Biochemist: This site mixes acidic and basic side chains across helices and loops, so a binder has to satisfy both charges while still fitting closely. The target is a Rap1a immunity protein domain-containing protein from Alteromonas, possibly just one domain of it.

The target sequence is: MKNALIAALLVVFSSSVTGRGMTNIEYADILKEKSLGMIVFASTLSGITDGYQSAQAYKDANGYSADEWEFFCADDLTTIRTKDLQTQYHEWIVEKGEENGKIMKMPLATTISYFLYEQYPSCSTK

The starting antibody Fv is: VH: EVKLHQSGAELVNPGASVKISCKAPGYSSTIFQIEWVKQRPGHGLEWIGEINTLFDEINYNEKFKDKATFTADTSSNTAYMQLSSLTSDDSAVYYCAKHQLRYWGQGTTVTVSS VL: DIELTQSPSSMYASLGERVTITCKASQDIHRHLNWFQQKPGKSPKTLIYHRRRLNDGVPSRFSGSGSGQDYSLIISSLEFEDMGIYYCLQLYGEHRTFGGGTKLELK

Folding the sequences together gives this model.
Amino acid sequence: MKNALIAALLVVFSSSVTGRGMTNIEYADILKEKSLGMIVFASTLSGITDGYQSAQAYKDANGYSADEWEFFCADDLTTIRTKDLQTQYHEWIVEKGEENGKIMKMPLATTISYFLYEQYPSCSTK
Amino acid sequence: EVKLHQSGAELVNPGASVKISCKAPGYSSTIFQIEWVKQRPGHGLEWIGEINTLFDEINYNEKFKDKATFTADTSSNTAYMQLSSLTSDDSAVYYCAKHQLRYWGQGTTVTVSS
Amino acid sequence: DIELTQSPSSMYASLGERVTITCKASQDIHRHLNWFQQKPGKSPKTLIYHRRRLNDGVPSRFSGSGSGQDYSLIISSLEFEDMGIYYCLQLYGEHRTFGGGTKLELK
């Protein structure tokens, strides 16, 4: 147990020390253990959506101007199963990687955000 | 654009089996989801089920649970549907689709001789 | 299974006309509704996903709206190429289900 806990902490700490988020290449390696890949995707997605919603709530509570421009429509996502979003993302990122391999070296959180912007853009757009 | 290519038309005898393929030409993916749909004149469209290789899950419409069998060859980006114990009611156009029925194959006509 | 009822089952319309097709679900489907078009002898072409999102390459004259059990497809100005059969499709239930279709013909 002590060695497993130390190993888990070292993995998390190493990612933080590099000064960047996990890349899609690293995510693909983690996905070889599918249950871990599902947890990583779900946690990353939750971080993106919670961060966005927290920023909006802070602006509203402190009297800053409402941000009329949404990056992606969070309301659309509330009724979509995480498994469905993960499947859609995997198909999207593989296609993008065949077009431009550099996208695989980008942070997972960045490319999930691009996917959300492209497929579920602002609630005010079509 | 995603394009799905299905195998060609089938003329088969009652009681036989047929296997329809669905391939996404032009790229390689070991992880995909394919849905299958039946269309007959006068009976509309019916969802047969789905296969998702990310979660190793297959979900059949109860009406087709004893009729259809889904498999996939992830190394060739190909999904398969086998229809067994064919009857005239199985004569239809069969479609595959991906991205939650956003992109459709060209269809495969199955004709069961009477 | 969730039933979808489309209205009308068929209609005639003139070029440039605004066309509205409706789809009513037997229960709340939480915006999980797609619209697709099918022309004779052709495969389906998805127009709208998630109640209102335009699929790739779909002209902006198409739009979708609705919530709960009631959804609409709107063609703001009908063009000749818009003739065909339109279907709604729900993806909320355990099984996908389809509307009966709406045949759109030139007047």
């Amino acid at each position: 147990m002590k060695n497993a806990l130390i190993a888990a902490l070292l993995v998390v700490f190493s990612s933080s020390v590099t000064g960047r988020g996990m890349t899609n290449i690293e995510y693909a390696d983690i996905l070889k253990e599918k249950s871990l890949g599902m947890i990583v995707f779900a946690s990353t997605l939750s971080g993106i959506t919670d961060g966005y919603q927290s920023a909006q709530a802070y602006k509203d509570a402190n009297g800053y101007s409402a941000d009329e421009w949404e990056f992606f429509c969070a309301d659309d996502l509330t009724t979509i199963r995480t498994k469905d979003l993960q499947t859609q993302y995997h198909e999207w990122i593989v296609e993008k990687g065949e077009e431009n391999g550099k996208i695989m070296k980008m942070p997972l959180a960045t490319t999930i955000s691009y996917f959300l912007y492209e497929q579920y853009p602002s609630c005010s757009t079509k | 654009e995603v394009k799905l290519h299905q195998s060609g038309a089938e003329l088969v005898n009652p009681g036989a089996s047929v296997k329809i393929s669905c391939k996404a030409p032009g790229y390689s993916s070991t992880i995909f989801q394919i849905e299958w749909v039946k269309q007959r004149p006068g009976h509309g469209l019916e969802w047969i089920g789905e296969i998702n290789t990310l979660f190793d899950e297959i979900n059949y419409n109860e009406k087709f649970k004893d009729k259809a069998t889904f498999t996939a060859d992830t190394s060739s980006n190909t999904a398969y549907m086998q229809l067994s114990s064919l009857t005239s009611d199985d004569s239809a156009v069969y479609y595959c689709a991906k991205h939650q029925l956003r992109y459709w194959g060209q269809g495969t006509t199955v004709t069961v001789s009477s | 299974d969730i039933e979808l009822t489309q209205s009308p089952s068929s209609m005639y319309a003139s070029l440039g006309e605004r066309v509205t097709i409706t789809c009513k679900a037997s229960q709340d489907i939480h915006r999980h509704l797609n619209w697709f078009q099918q022309k004779p002898g052709k495969s389906p072409k998805t127009l709208i996903y998630h109640r209102r999102r335009l699929n790739d390459g779909v002209p902006s004259r198409f739009s979708g709206s609705g919530s709960g059990q009631d959804y609409s497809l709107i063609i703001s100005s009908l063009e000749f190429e818009d003739m065909g059969i339109y279907y709604c499709l729900q993806l909320y239930g355990e099984h996908r289900t389809f509307g009966g279709g709406t045949k759109l013909e030139l007047k």

Structural biologist: Every structure and binding effect here comes from computation, with nothing measured. Numbering is sequential along each chain, and I label antibody residues heavy or light.

Biochemist: What happens with lysine in place of light Arg31?

Structural biologist: It is predicted to weaken binding greatly. This CDR-L1 arginine forms a salt bridge with target Asp75, and the mutant has no reliable placement. Lysine keeps the charge, so arginine's reach or broad hydrogen-bonding group may matter.

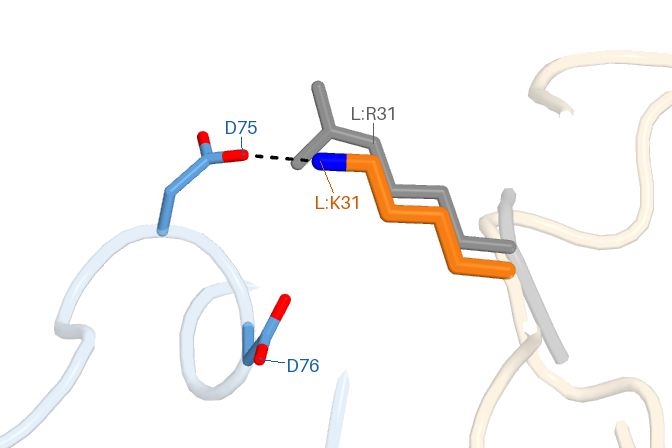
Lysine in place of light Arg31 near target Asp75 and Asp76, with the old side chain gray, the new one orange and target residues blue. Throughout, dashed lines are the polar contacts of just the one model drawn; a bond that most other predictions lack is treated as absent in the text.

Biochemist: And phenylalanine in place of heavy Tyr27?

Structural biologist: That ranks worse. The CDR-H1 tyrosine rests against target Glu98, while the mutant's position is uncertain. Only a hydroxyl is removed, which suggests that a polar tip suits this acidic neighbor.

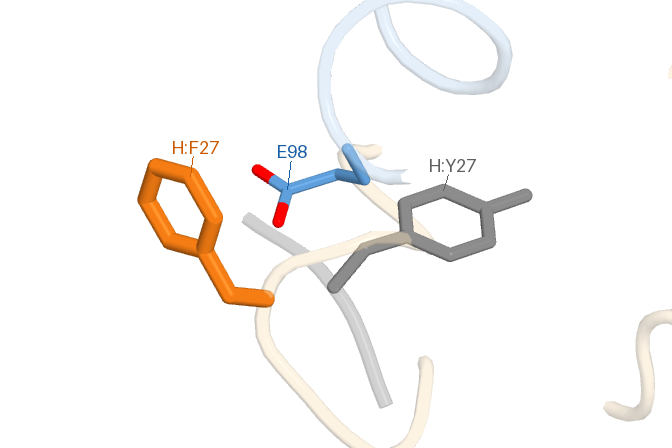
Phenylalanine in place of heavy Tyr27, with target Glu98.

Biochemist: What about glutamate in place of heavy Phe55?

Structural biologist: A large drop in affinity is expected. The CDR-H2 ring lies against target Met38, Lys83 and Gln86, and no dependable complex emerges without it. A carboxylate probably replaces that flat surface poorly, even beside a lysine.

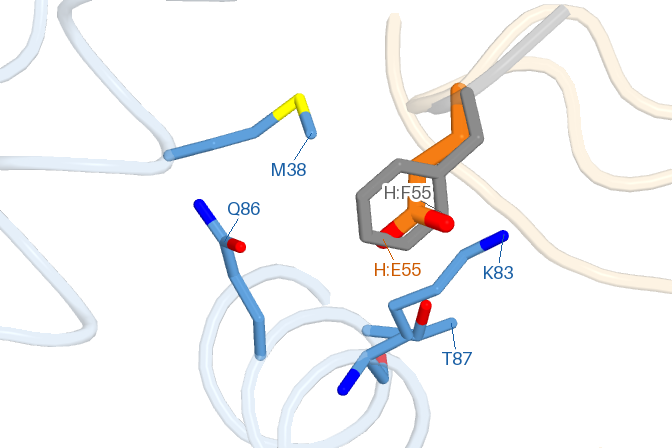
Glutamate in place of heavy Phe55, overlaid on the earlier pose, with target Met38, Lys83, Gln86 and Thr87.

Biochemist: Histidine in place of heavy Phe32?

Structural biologist: The design ranks far worse. The phenylalanine only grazes target Glu91, and the mutant cannot be placed with confidence. So small a contact doesn't explain the loss; perhaps the hydrophobic ring supports CDR-H1 itself.

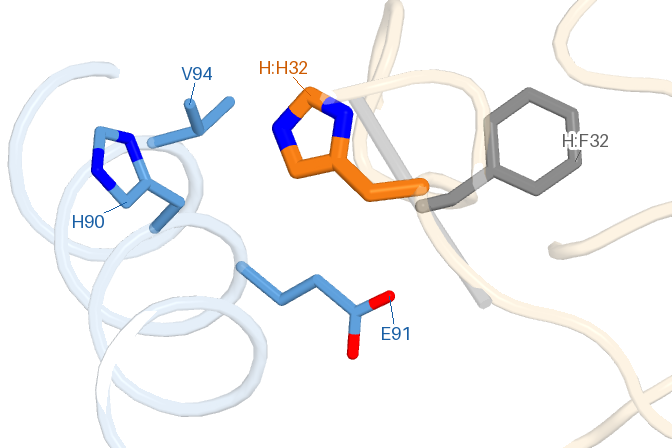
Histidine in place of heavy Phe32, with target His90, Glu91 and Val94.

Biochemist: How does serine in place of light Arg52 fare?

Structural biologist: Predicted binding is about unchanged, so the starting design remains the incumbent. This CDR-L2 arginine hydrogen-bonds to the backbone of target Cys123 and Thr125, whereas serine just brushes Pro121. The antibody shifts, losing heavy-chain bonds to target Asp84 and Gln119, while light Arg31 and His50 gain polar contacts with Asp76, which may compensate.

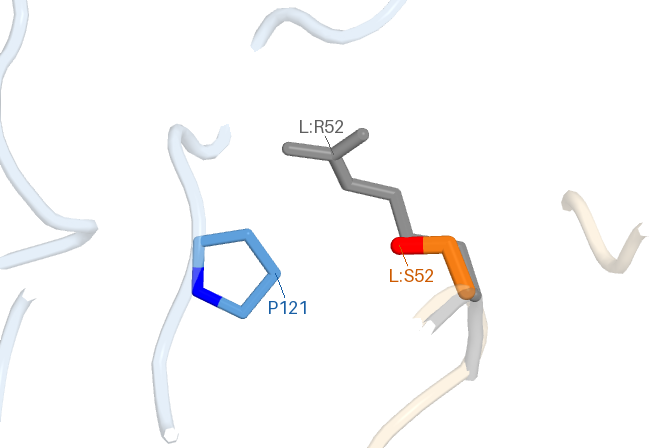
Serine in place of light Arg52 near target Pro121, with the old binder overlaid on the new pose.

Biochemist: What does histidine in place of heavy Phe55 do?

Structural biologist: It is expected to enhance affinity, and this design becomes the incumbent. Histidine gives up target Met38, still leans on Lys83 and hydrogen-bonds to Gln86. A polar ring plausibly suits these neighbors. Elsewhere, heavy His99 gains a bond to target Glu95 and heavy Gln100 loses Asp84, so the cause may not be purely local.

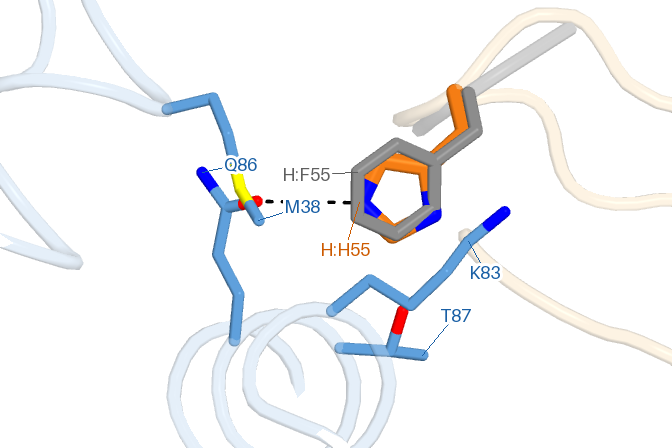
Histidine in place of heavy Phe55, with target Met38, Lys83, Gln86 and Thr87.

Biochemist: Asparagine in place of light Leu54?

Structural biologist: It ranks about level, and the incumbent stays. Leucine in CDR-L2 sits against Lys126 at the target's C-terminal end, which asparagine scarcely reaches. That contact seems to contribute little.

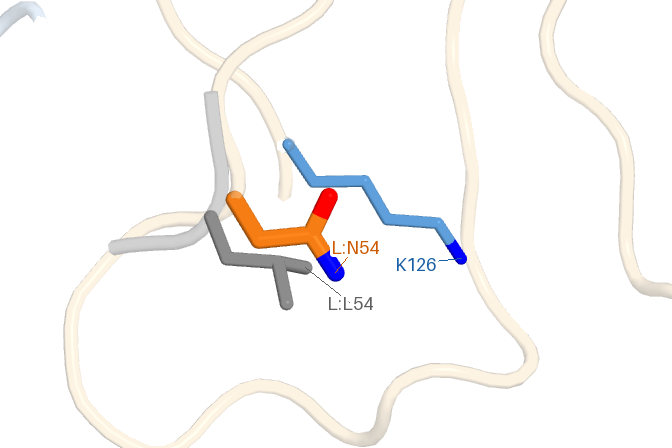
Asparagine in place of light Leu54, with target Lys126.

Biochemist: And lysine in place of heavy His55?

Structural biologist: Binding is predicted to weaken sharply. The ring's contacts with target Lys83 and Gln86 give way to an unresolved pose. Repulsion from Lys83 is possible, but glutamate also ranks poorly here, so the shared problem may be a flexible, charged chain replacing a ring.

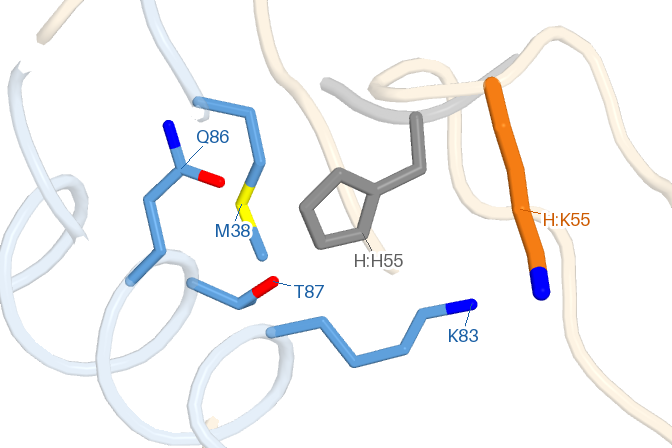
Lysine in place of heavy His55, overlaid on the earlier pose, with target Met38, Lys83, Gln86 and Thr87.

Biochemist: What about lysine in place of heavy Thr53?

Structural biologist: That is expected to reduce affinity. Both residues hydrogen-bond to target Lys34 through the CDR-H2 backbone, and light Arg52 even gains a bond to the backbone of target Ser122. The contacts don't account for the decline, though added positive charge near Lys34 might.

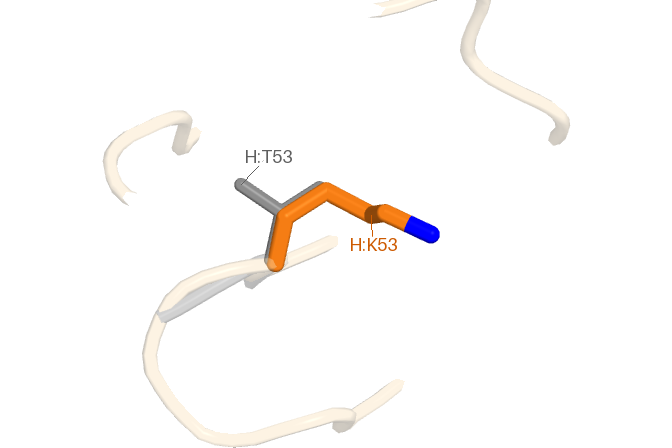
Lysine in place of heavy Thr53, with no target residue close enough to be drawn.

Biochemist: Leucine in place of heavy Arg102?

Structural biologist: Expected affinity hardly moves, and the mutation isn't kept. The CDR-H3 arginine hydrogen-bonds to target Gln119, which leucine only skims. Light Tyr49 also loses a bond to Gln119 and heavy His99 its bond to Glu95, while heavy Gln100 settles against Gln88. The lost bonds appear dispensable or compensated.

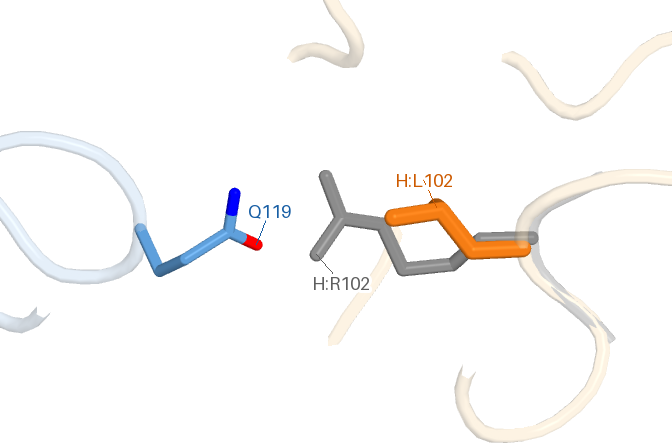
Leucine in place of heavy Arg102, with target Gln119.

Biochemist: How about glutamine in place of heavy Asn52?

Structural biologist: This design ranks worse. Asparagine hydrogen-bonds to target Thr87, but glutamine makes only glancing contact. Heavy Leu54 leaves target Gln86 and Thr87, and heavy Thr53 loses its bond to Lys34, although heavy His55 and Glu57 now touch that lysine. The extra methylene seems to displace CDR-H2.

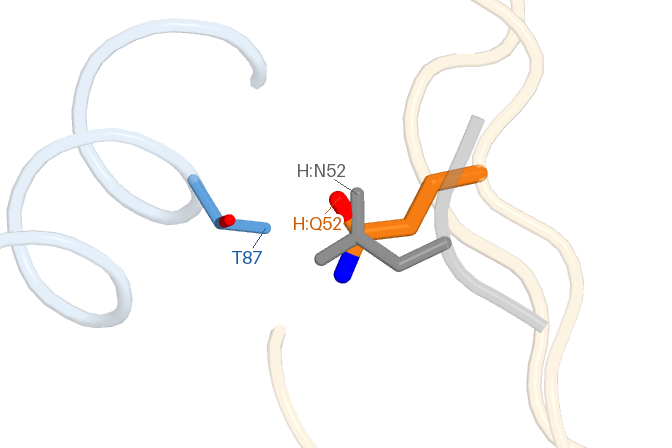
Glutamine in place of heavy Asn52, with target Thr87.

Biochemist: Lysine in place of light His30?

Structural biologist: It is predicted to strengthen binding, so it is carried forward with heavy His55. Both CDR-L1 residues lie against target Thr79 and hydrogen-bond to it through their backbone, leaving the gain unexplained by contacts. Longer-range attraction to target Asp75 and Asp76 is one possibility.

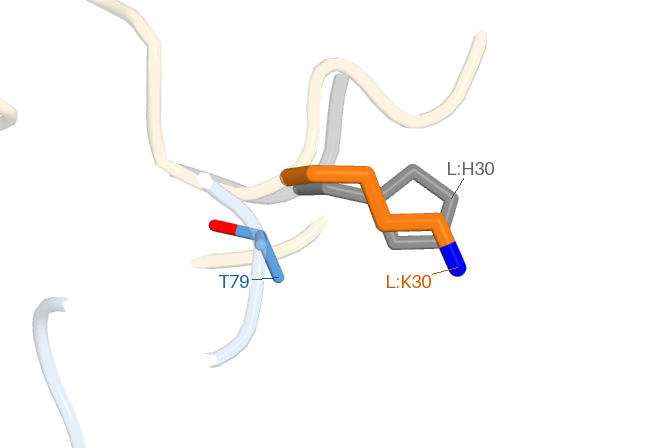
Lysine in place of light His30, with target Thr79.

Biochemist: And aspartate in place of light Glu94?

Structural biologist: That ranks better and joins the incumbent. The CDR-L3 glutamate has no consistent partner, whereas aspartate forms salt bridges with target Arg81 and Lys83. With the charge unchanged, the shorter chain probably positions its carboxylate better for this basic patch.

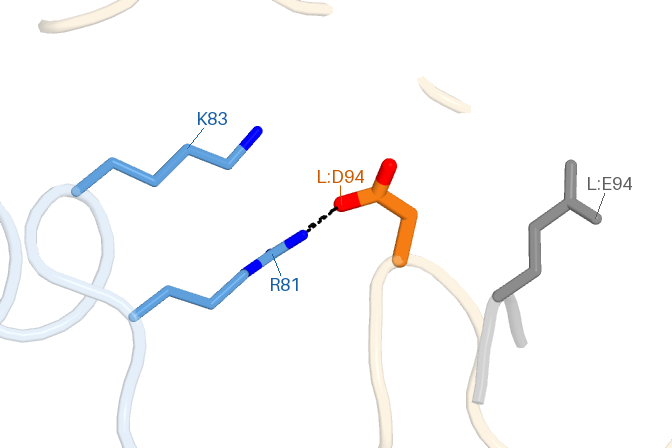
Aspartate in place of light Glu94, with target Arg81 and Lys83.

Biochemist: What comes of proline in place of light Arg52?

Structural biologist: Weaker binding is predicted. In the incumbent, arginine pairs with target Asp76 and bonds to the backbone of Cys123 and Thr125; proline holds nothing consistently. Light Arg31 also switches from target Asp75 to Asp76, and light Lys30 loses its bond to Thr79. Since serine is tolerated in the starting design, proline's constrained backbone may be responsible.

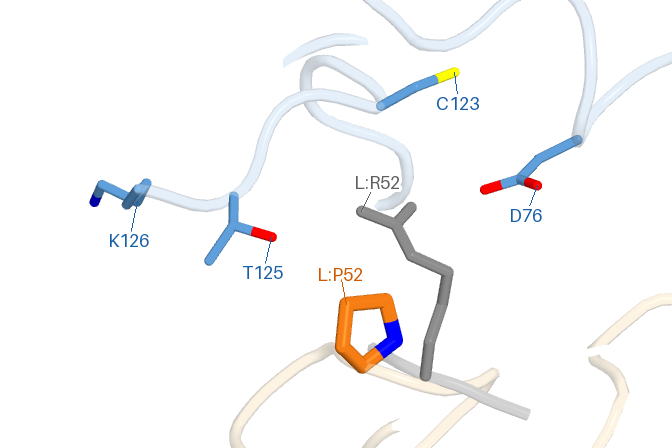
Proline in place of light Arg52, with target Asp76, Cys123, Thr125 and Lys126.

Biochemist: Tyrosine in place of heavy Asn52?

Structural biologist: It is expected to reduce affinity substantially. Tyrosine trades the hydrogen bond to target Thr87 for bonds to Arg81 and Asp84, and presses against Lys83 and Thr87. Meanwhile, heavy Gln33 and Thr53 lose their backbone bonds to target Glu91 and Lys34. As with glutamine, a larger residue appears to unseat its neighbors, outweighing the new contacts.

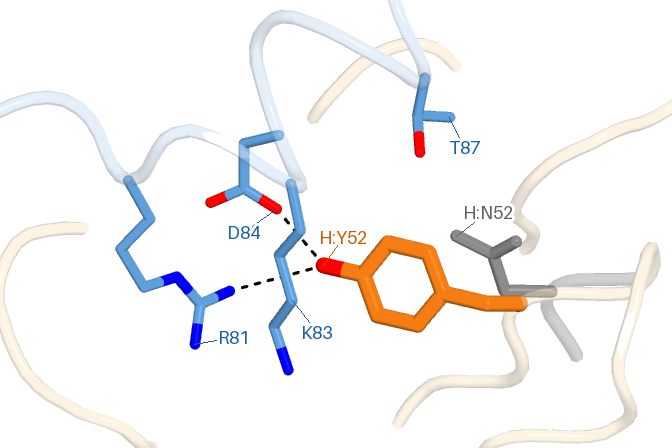
Tyrosine in place of heavy Asn52, with target Arg81, Lys83, Asp84 and Thr87.

Biochemist: And asparagine in place of light Gly93?

Structural biologist: The ranking is essentially unchanged, so glycine stays. Either CDR-L3 residue makes only marginal contact with target Arg81. Light Asp94 loses its salt bridge to target Lys83, suggesting that this particular pairing isn't essential.

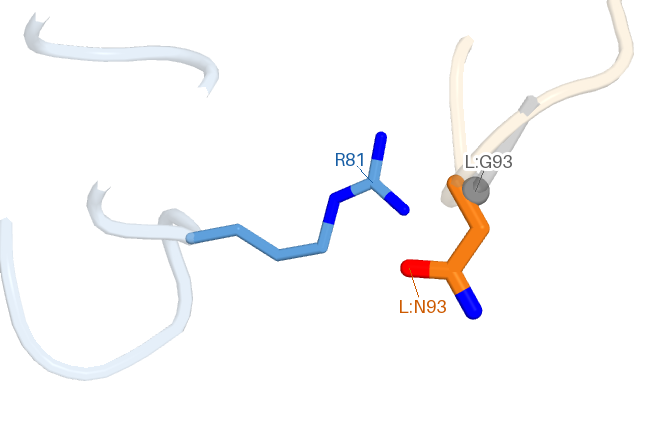
Asparagine in place of light Gly93, with target Arg81.

Biochemist: Which design comes out best overall?

Structural biologist: The one carrying heavy His55, light Lys30 and light Asp94. It ranks far better than the start, with moderate confidence in its predicted interface.

Its sequence is: VH: EVKLHQSGAELVNPGASVKISCKAPGYSSTIFQIEWVKQRPGHGLEWIGEINTLHDEINYNEKFKDKATFTADTSSNTAYMQLSSLTSDDSAVYYCAKHQLRYWGQGTTVTVSS VL: DIELTQSPSSMYASLGERVTITCKASQDIKRHLNWFQQKPGKSPKTLIYHRRRLNDGVPSRFSGSGSGQDYSLIISSLEFEDMGIYYCLQLYGDHRTFGGGTKLELK

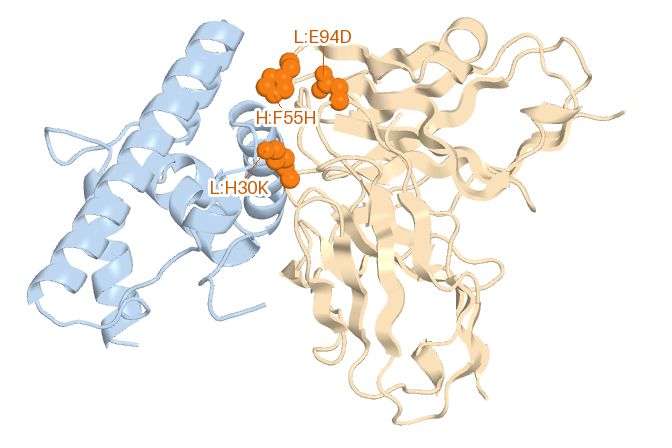
The whole final complex, with the target pale blue, the binder pale orange and side chains that differ from the start as orange spheres.

Biochemist: So what does this target want from a binder?

Structural biologist: The predictions favor matching each charged patch with a side chain of suitable shape. On the light chain, that means Arg31 for target Asp75, Lys30 beside Thr79, and the short acid Asp94 facing Arg81 and Lys83. Light His50 and Arg53 also engage target Asp76, though their importance is untested.

On the heavy chain, they favor compact Asn52 at target Thr87, Tyr27 at Glu98, and hydrophobic Phe32 within CDR-H1. Heavy position 55 prefers a ring against target Lys83, with histidine ranking best, although its bond to Gln86 is absent from the final model. Light Leu54, light Gly93 and heavy Arg102 look more forgiving.

They disfavor glutamate or lysine at heavy 55, larger residues at heavy 52, lysine at heavy 53 or light 31, and proline at light 52. A new contact seems to be worth little if it pulls the surrounding loops off the target.